The target is the flagellar FliJ protein from Yoonia.

Target sequence: MQEDRIKALVEISALRFQADQARLAQLHAKERDLRKNLQDLVQQRNARVASVIKADDPATIAGADVQWHAWVDQRRKAINTELAQILAQKSDCLARVKRSFGQDQAAQQLLKKVQLTQRRPRYES

Starting binder sequence: SYEELVRAARRLVDEAKEVKKGGDDEESREKVRELLDLIITYLLKIAIISDDFDDEADELLREAARL

Structure prediction before any mutation:
Amino acid sequence: MQEDRIKALVEISALRFQADQARLAQLHAKERDLRKNLQDLVQQRNARVASVIKADDPATIAGADVQWHAWVDQRRKAINTELAQILAQKSDCLARVKRSFGQDQAAQQLLKKVQLTQRRPRYES
Amino acid sequence: SYEELVRAARRLVDEAKEVKKGGDDEESREKVRELLDLIITYLLKIAIISDDFDDEADELLREAARL
Repeated sequence: MQEDRIKALVEISALRFQADQARLAQLHAKERDLRKNLQDLVQQRNARVASVIKADDPATIAGADVQWHAWVDQRRKAINTELAQILAQKSDCLARVKRSFGQDQAAQQLLKKVQLTQRRPRYES
Repeated sequence: SYEELVRAARRLVDEAKEVKKGGDDEESREKVRELLDLIITYLLKIAIISDDFDDEADELLREAARL
């Protein structure tokens, strides 16, 4: 009876630990994608600056570039805002992973302790 | 004490059930996860100090498993 209850706690804590790990992996993947998008945006800006310098009419192209750079800055700010939100969620999730790991370890140690107790010799009448 | 732990776990389980009833958006799910974390902590403490769960503690365990 007590062993079955502790096994249930082990099952719950193990599932929670696995779920927390999966969530952390999701957040890491989102962070990686956002950082890649930000890097790609910077590379596009640098390539466009080089193209404007070489253009046949740089003054006209530079005027259109002001509007494009404003758009890039807006997009970059949006990506950085989302990245900050993901990093905050990742920090909270790391704390949760640490806690659910500790709970799972505690539940497993308690199960081992109960299993040793359940192996006591039978009474002789 | 065992009774204090059981009362605390009951309050947390009831709160988690109410949050879950209120919606399944990301904010509600995060709150339930936080509450369940505490619930498991209390259930572990109960299991450590008791050789046997009474009916209320057994019901708390079953309710937590459904969250």

All structures and effects on binding described here are computed from modelled complexes rather than measured.

What do the binder swaps Leu36Ile, Asp52Glu, Phe53Tyr and Asp58Asn together do to predicted affinity?

Result: They lower it sharply. In the starting binder, Leu36 in helix 2 rests against target Arg16, while loop residues Asp52 and Phe53 join Asp58 of helix 3 around target Arg5. The swaps are chemically mild, yet the mutant has no reliable modelled position, and none can be blamed individually.

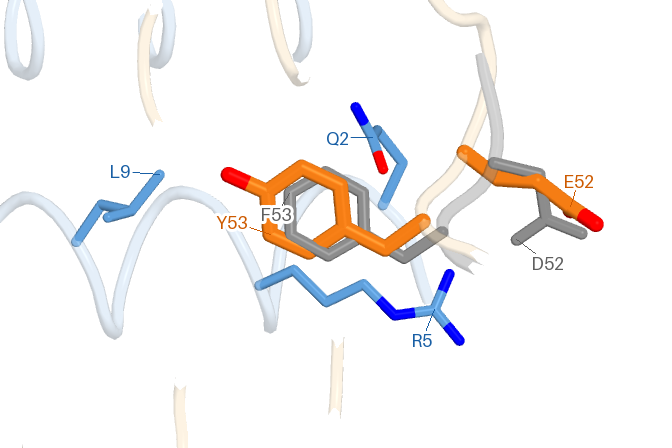
Asp52Glu and Phe53Tyr are overlaid on the earlier pose near target Gln2, Arg5 and Leu9, with old side chains gray, new ones orange and target residues blue. The close-ups each come from a single predicted structure, whose polar contacts are dashed; the text counts only contacts that most of the models share.

Is the Asp52Asn, Phe53Glu mutant predicted to bind worse than the best design so far?

Result: Yes, much worse. The binder's loop gives up both the charge that pairs with target Arg5 and the ring that lies against it. No dependable complex emerges to show which matters more.

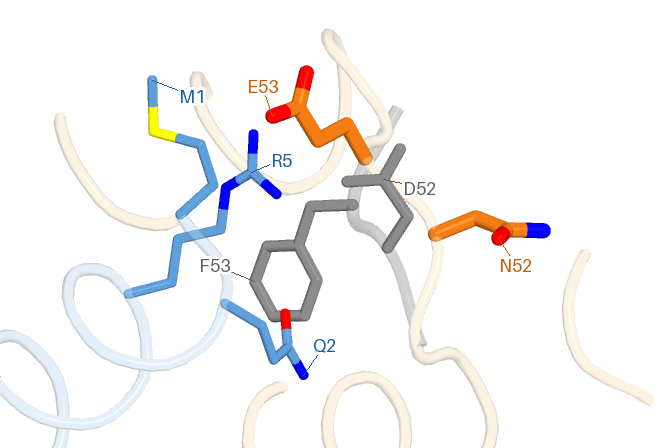
Phe53Glu and Asp52Asn are overlaid on the earlier pose by target Gln2 and Arg5.

Do Leu44Lys and Asp58Glu make the binder less effective in the prediction?

Result: Yes, far less effective, and its placement becomes uncertain. Binder Leu44 in helix 2 touches target Ala107, a nonpolar contact that probably suits a charged lysine poorly. Lengthening binder Asp58 could also disturb its salt bridge with target Arg5.

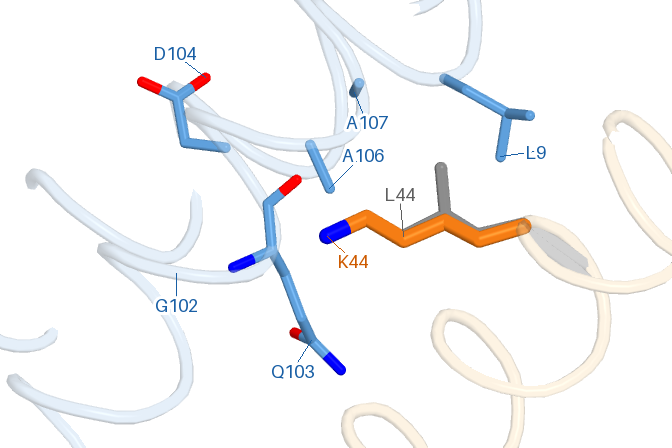
Leu44Lys is overlaid on the earlier pose near target Leu9, Gln103 and Ala107.

Would Asp37Gln, Leu43Thr, Leu61Gln and Ala65Tyr change the predicted binding?

Result: Yes, it weakens, and the binder docks differently. In helix 2, Asp37 loses its salt bridges to target Arg16 and Arg99, and position 43 leaves target Leu9. In helix 3, positions 61 and 65 leave target Arg5, Ala8, Leu9 and Ile12. Gln61 now grazes target Leu24, His28 and Leu94, while Tyr65 meets Ala25, His28 and Arg32. Losing charge and nonpolar surface together may make the original site less attractive.

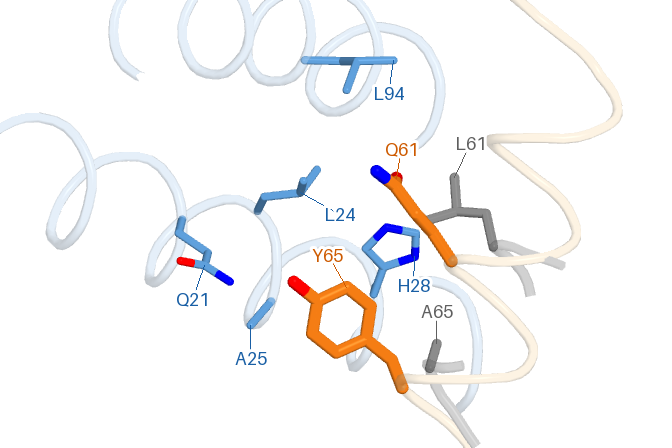
Leu61Gln and Ala65Tyr appear near target Leu24, Ala25 and His28, with the old binder overlaid on the new pose.

How is the Arg33Gln, Thr41Tyr mutant expected to fare against the best design so far?

Result: It fares far worse. In the binder's helix 2, Arg33 contacts target Arg16 and Arg96, and Thr41 hydrogen-bonds to target Gln103. Tyrosine may be too large to replace threonine, but the mutant gives no trustworthy pose to check this against.

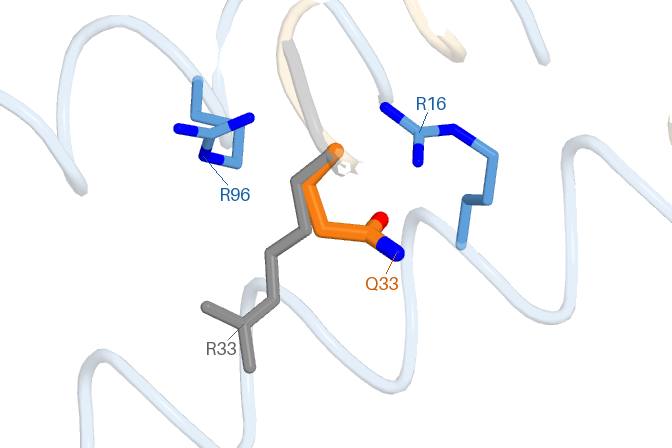
Arg33Gln is overlaid on the earlier pose beside target Arg16 and Arg96.

What does Leu36Glu do to modelled binding?

Result: It weakens binding greatly, leaving no convincing docking. An acid beside target Arg16 might look attractive, but binder Leu36 probably uses the arginine's hydrocarbon stem as a nonpolar surface, which a carboxylate would cover poorly.

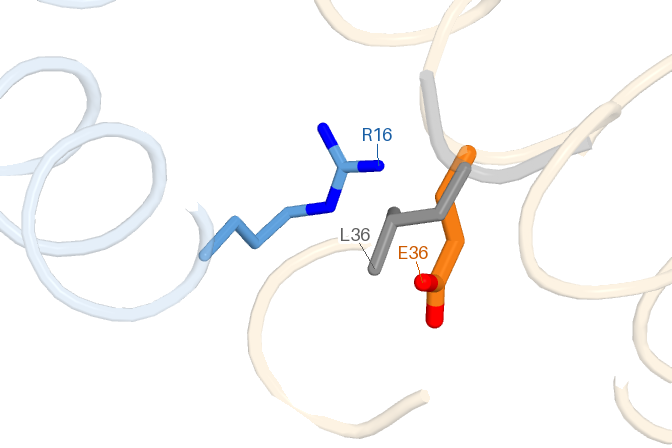
Leu36Glu is shown beside target Arg16.

What happens to predicted affinity with Glu26Trp, Ile40Gln, Thr41Asn and Leu61Gln?

Result: It falls steeply. Binder Glu26 in helix 2 only brushes target Arg23, and Thr41 bonds to target Gln103. Binder Ile40 nestles among target Ile12, Arg16 and Gln103, and Leu61 among Arg5, Ala8 and Leu9. Making these two hydrophobic residues polar is a plausible cause, though the mutant's placement is unresolved.

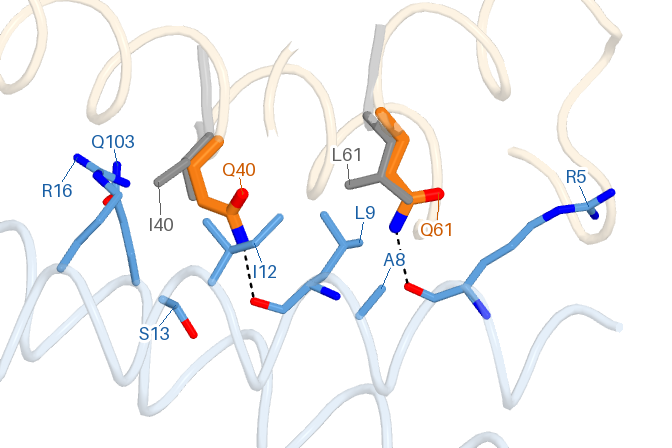
Leu61Gln and Ile40Gln are shown with target Arg5, Leu9, Ile12, Arg16 and Gln103.

Is the Leu36Met mutant a worse predicted binder than the best design so far?

Result: No, it is better, and Met36 is carried forward. It leans on target Arg16 just as leucine does, so the contacts alone do not explain the gain. A flexible, unbranched, uncharged side chain may fit along the arginine more comfortably.

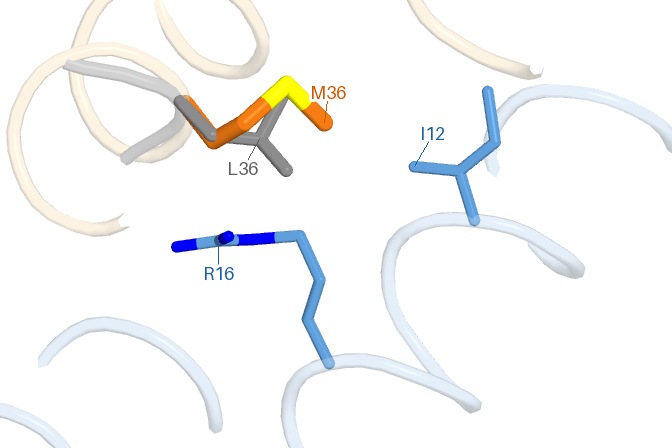
Leu36Met is shown with target Ile12 and Arg16.

Do Ile40Ser and Asp52Tyr render the binder less effective in the model?

Result: Yes, much less, with no credible pose. Serine is too short to cover target Ile12 and Gln103 as binder Ile40 does, and tyrosine cannot keep the salt bridge from binder Asp52 to target Arg5. Either change could contribute.

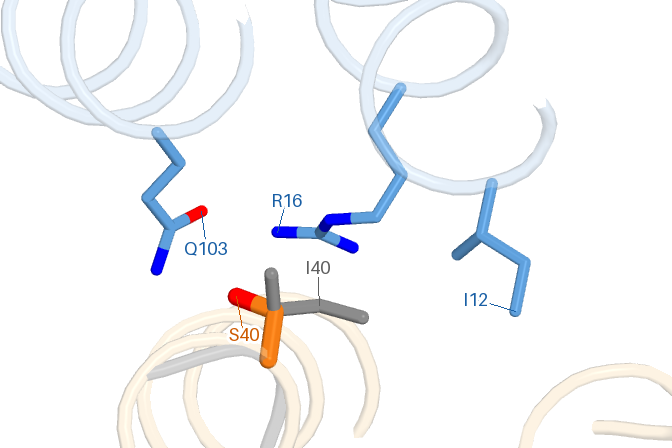
Ile40Ser is overlaid on the earlier pose near target Ile12, Arg16 and Gln103.

Would Glu34Leu, Asp52Thr, Asp58Asn and Ala65Phe leave the binder with any different predicted binding?

Result: Yes, far weaker, and the model cannot settle on a placement. Binder Glu34 in helix 2 has no stable partner, and Ala65 only grazes target Ile12. Both aspartates that pair with target Arg5 are neutralized, a likely cost, although the bulky phenylalanine could also interfere.

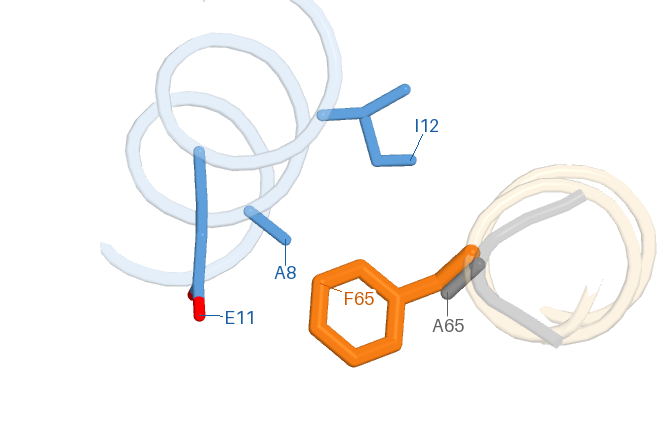
Ala65Phe is shown near target Ala8, Glu11 and Ile12.

How does the Phe53Asp, Leu61Phe mutant compare in the prediction with the best design so far?

Result: It fares worse. Binder Asp53 hardly reaches target Arg5, and Phe61 keeps target Arg5 and Leu9 but misses Ala8. Binder Asp52 also loses its salt bridge. New contacts from binder Leu44 to target Leu9 and binder Ser50 to target Arg5 apparently do not compensate.

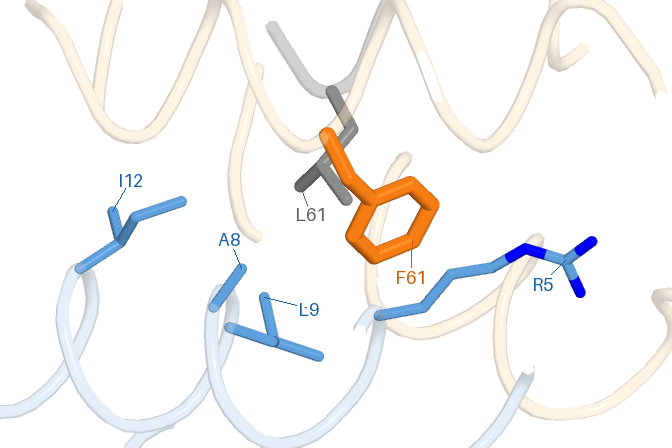
Leu61Phe is shown among target Arg5, Ala8, Leu9 and Ile12.

What is Leu61Ile expected to do to binding?

Result: It weakens binding. Binder Ile61 still touches target Arg5 and Leu9 but, like phenylalanine, loses Ala8. Since isoleucine matches leucine in size and hydrophobicity, shape seems to matter at this position.

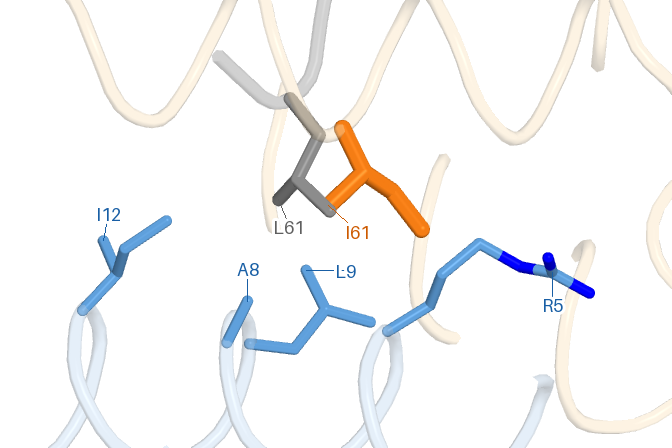
Leu61Ile is shown among target Arg5, Ala8, Leu9 and Ile12.

What do Arg33Ala and Asp37Glu do to computed affinity?

Result: They raise it, and both are kept. Binder position 33 trades a hydrogen bond to target Arg16 for packing against Arg96. Glu37 drops the salt bridge to target Arg16, keeps its links to Arg99 and Gln103, and now also lies against Arg99. Elsewhere, binder Glu26 pairs with target Arg23 and Ile40 reaches target Ser13, while Leu44 leaves target Gln103. Removing a positive charge facing several arginines may help, but neither swap is tested alone.

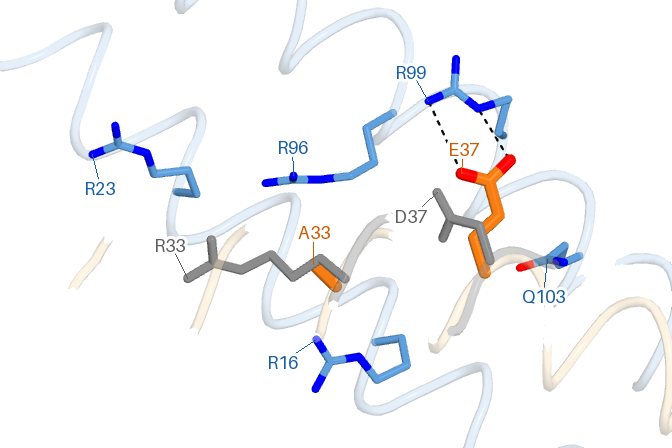
Asp37Glu and Arg33Ala are shown with target Arg16, Arg96, Arg99 and Gln103.

Is the Glu26Lys mutant predicted to be worse than the best design so far?

Result: Yes, it is worse. Reversing the charge breaks the salt bridge to target Arg23, and binder Glu30 and Ala33 also lose target Arg96. Repulsion probably loosens this end of helix 2.

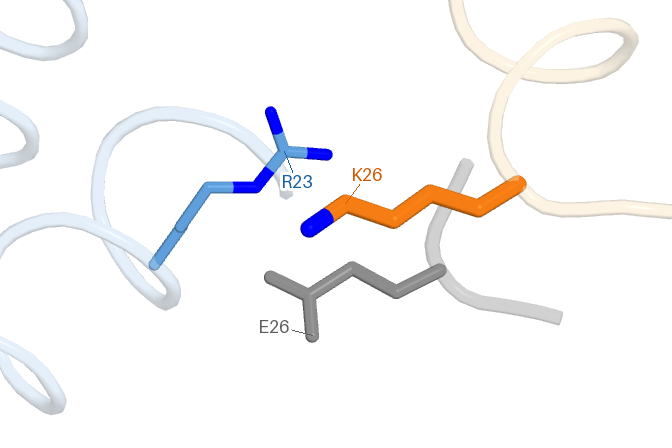
Glu26Lys is shown with target Arg23.

Does Met36Arg make the binder less effective in the prediction?

Result: Yes, far less effective, with no reliable docking. It replaces methionine's contact with target Arg16 by a like charge. Glutamate also does badly here, which suggests that binder position 36 tolerates neither charge.

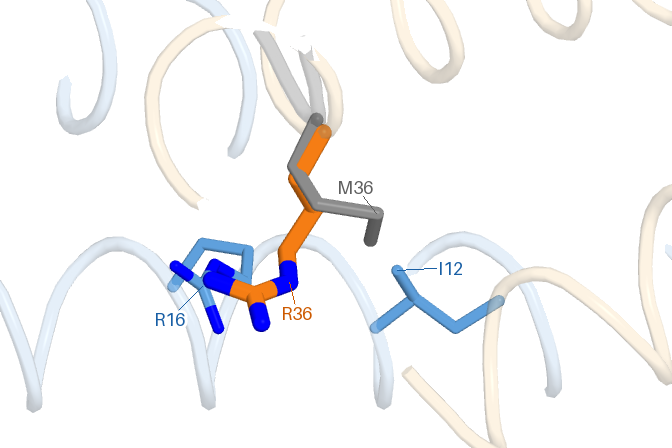
Met36Arg is overlaid on the earlier pose near target Ile12 and Arg16.

Would Ala33Ile, Ile40Gln, Ala64Tyr and Ala65Gly alter modelled binding?

Result: Yes, it becomes much weaker, and the pose is uncertain. Binder Ala33 sits against target Arg96, while Ile40, Ala65 and, marginally, Ala64 in helix 3 meet target Ile12. The swaps probably disrupt this nonpolar cluster, and glycine may also destabilize the helix.

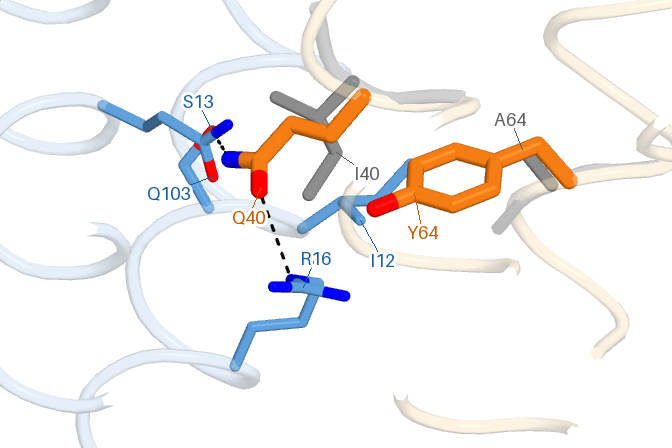
Ile40Gln and Ala64Tyr are shown near target Ile12, Ser13, Arg16 and Gln103.

How is the Asp52Asn mutant predicted to fare against the best design so far?

Result: It fares about equally and is not adopted. A hydrogen bond to target Arg5 replaces the salt bridge, binder Phe53 gains target Gln2, and binder Asp58 stops packing against Arg5. The charge at position 52 thus seems dispensable. This casts suspicion on Phe53Glu in the earlier pairing, though that mutant has a different parent.

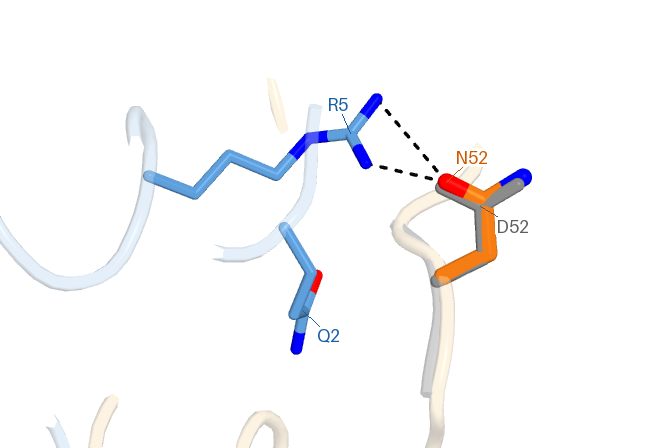
Asp52Asn is shown with target Gln2 and Arg5.

What do Glu3Arg, Glu34Asp, Glu37Gly and Ile48Arg do to predicted binding?

Result: They strengthen it, and all are kept. Binder Asp34 forms a new salt bridge with target Arg96. Gly37 gives up target Arg99 but retains the backbone hydrogen bond to Gln103. Arg48, late in helix 2, touches target Leu110 as isoleucine does, and Arg3 in helix 1 makes no lasting contact. Binder Leu44 gains target Gln103 and Ala106, while Ile40 loses target Ser13. The new bridge and closer packing could explain the gain, but no single swap can be credited.

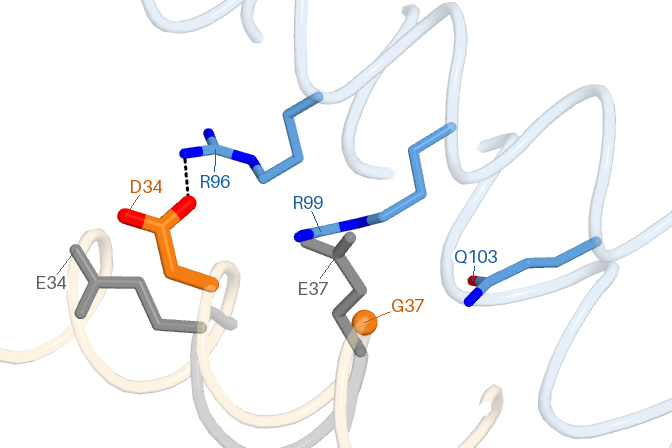
Glu37Gly and Glu34Asp are shown with target Arg96, Arg99 and Gln103.

The best design overall carries Glu3Arg, Arg33Ala, Glu34Asp, Leu36Met, Asp37Gly and Ile48Arg, and is predicted to bind far better than the start, with a confidently modelled interface.

Final binder sequence: SYRELVRAARRLVDEAKEVKKGGDDEESREKVADLMGLIITYLLKIARISDDFDDEADELLREAARL

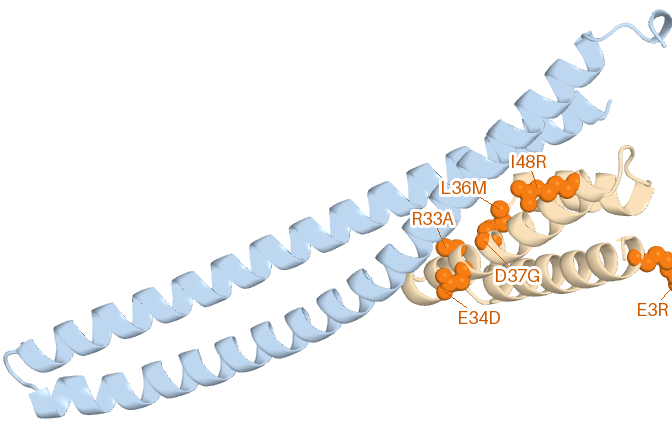
The final complex shows the target in pale blue, the binder in pale orange and side chains that differ from the start as orange spheres.

Against this target, the predictions favor a nonpolar center with acids at either end. In the center, binder Met36 lies along target Arg16, Ile40 and Ala65 cover target Ile12, and Leu43, Leu44 and Leu61 meet target Leu9. The clearest preferences are methionine at 36 and leucine at 61, with the others supported only by contacts and combined swaps.

At one end, binder Glu26, Glu30 and Asp34 pair with target Arg23 and Arg96, beside a small Ala33. At the other, binder Phe53, Asp58 and either aspartate or asparagine at 52 surround target Arg5. Binder Thr41 and the backbone at 37 hydrogen-bond to target Gln103, and position 37 can do without an acid.

The predictions argue against a charge at 36, a positive charge at 26 and isoleucine at 61. Less directly, they discourage polar replacements at 40, 44 and 61, and stripping away both acids around target Arg5.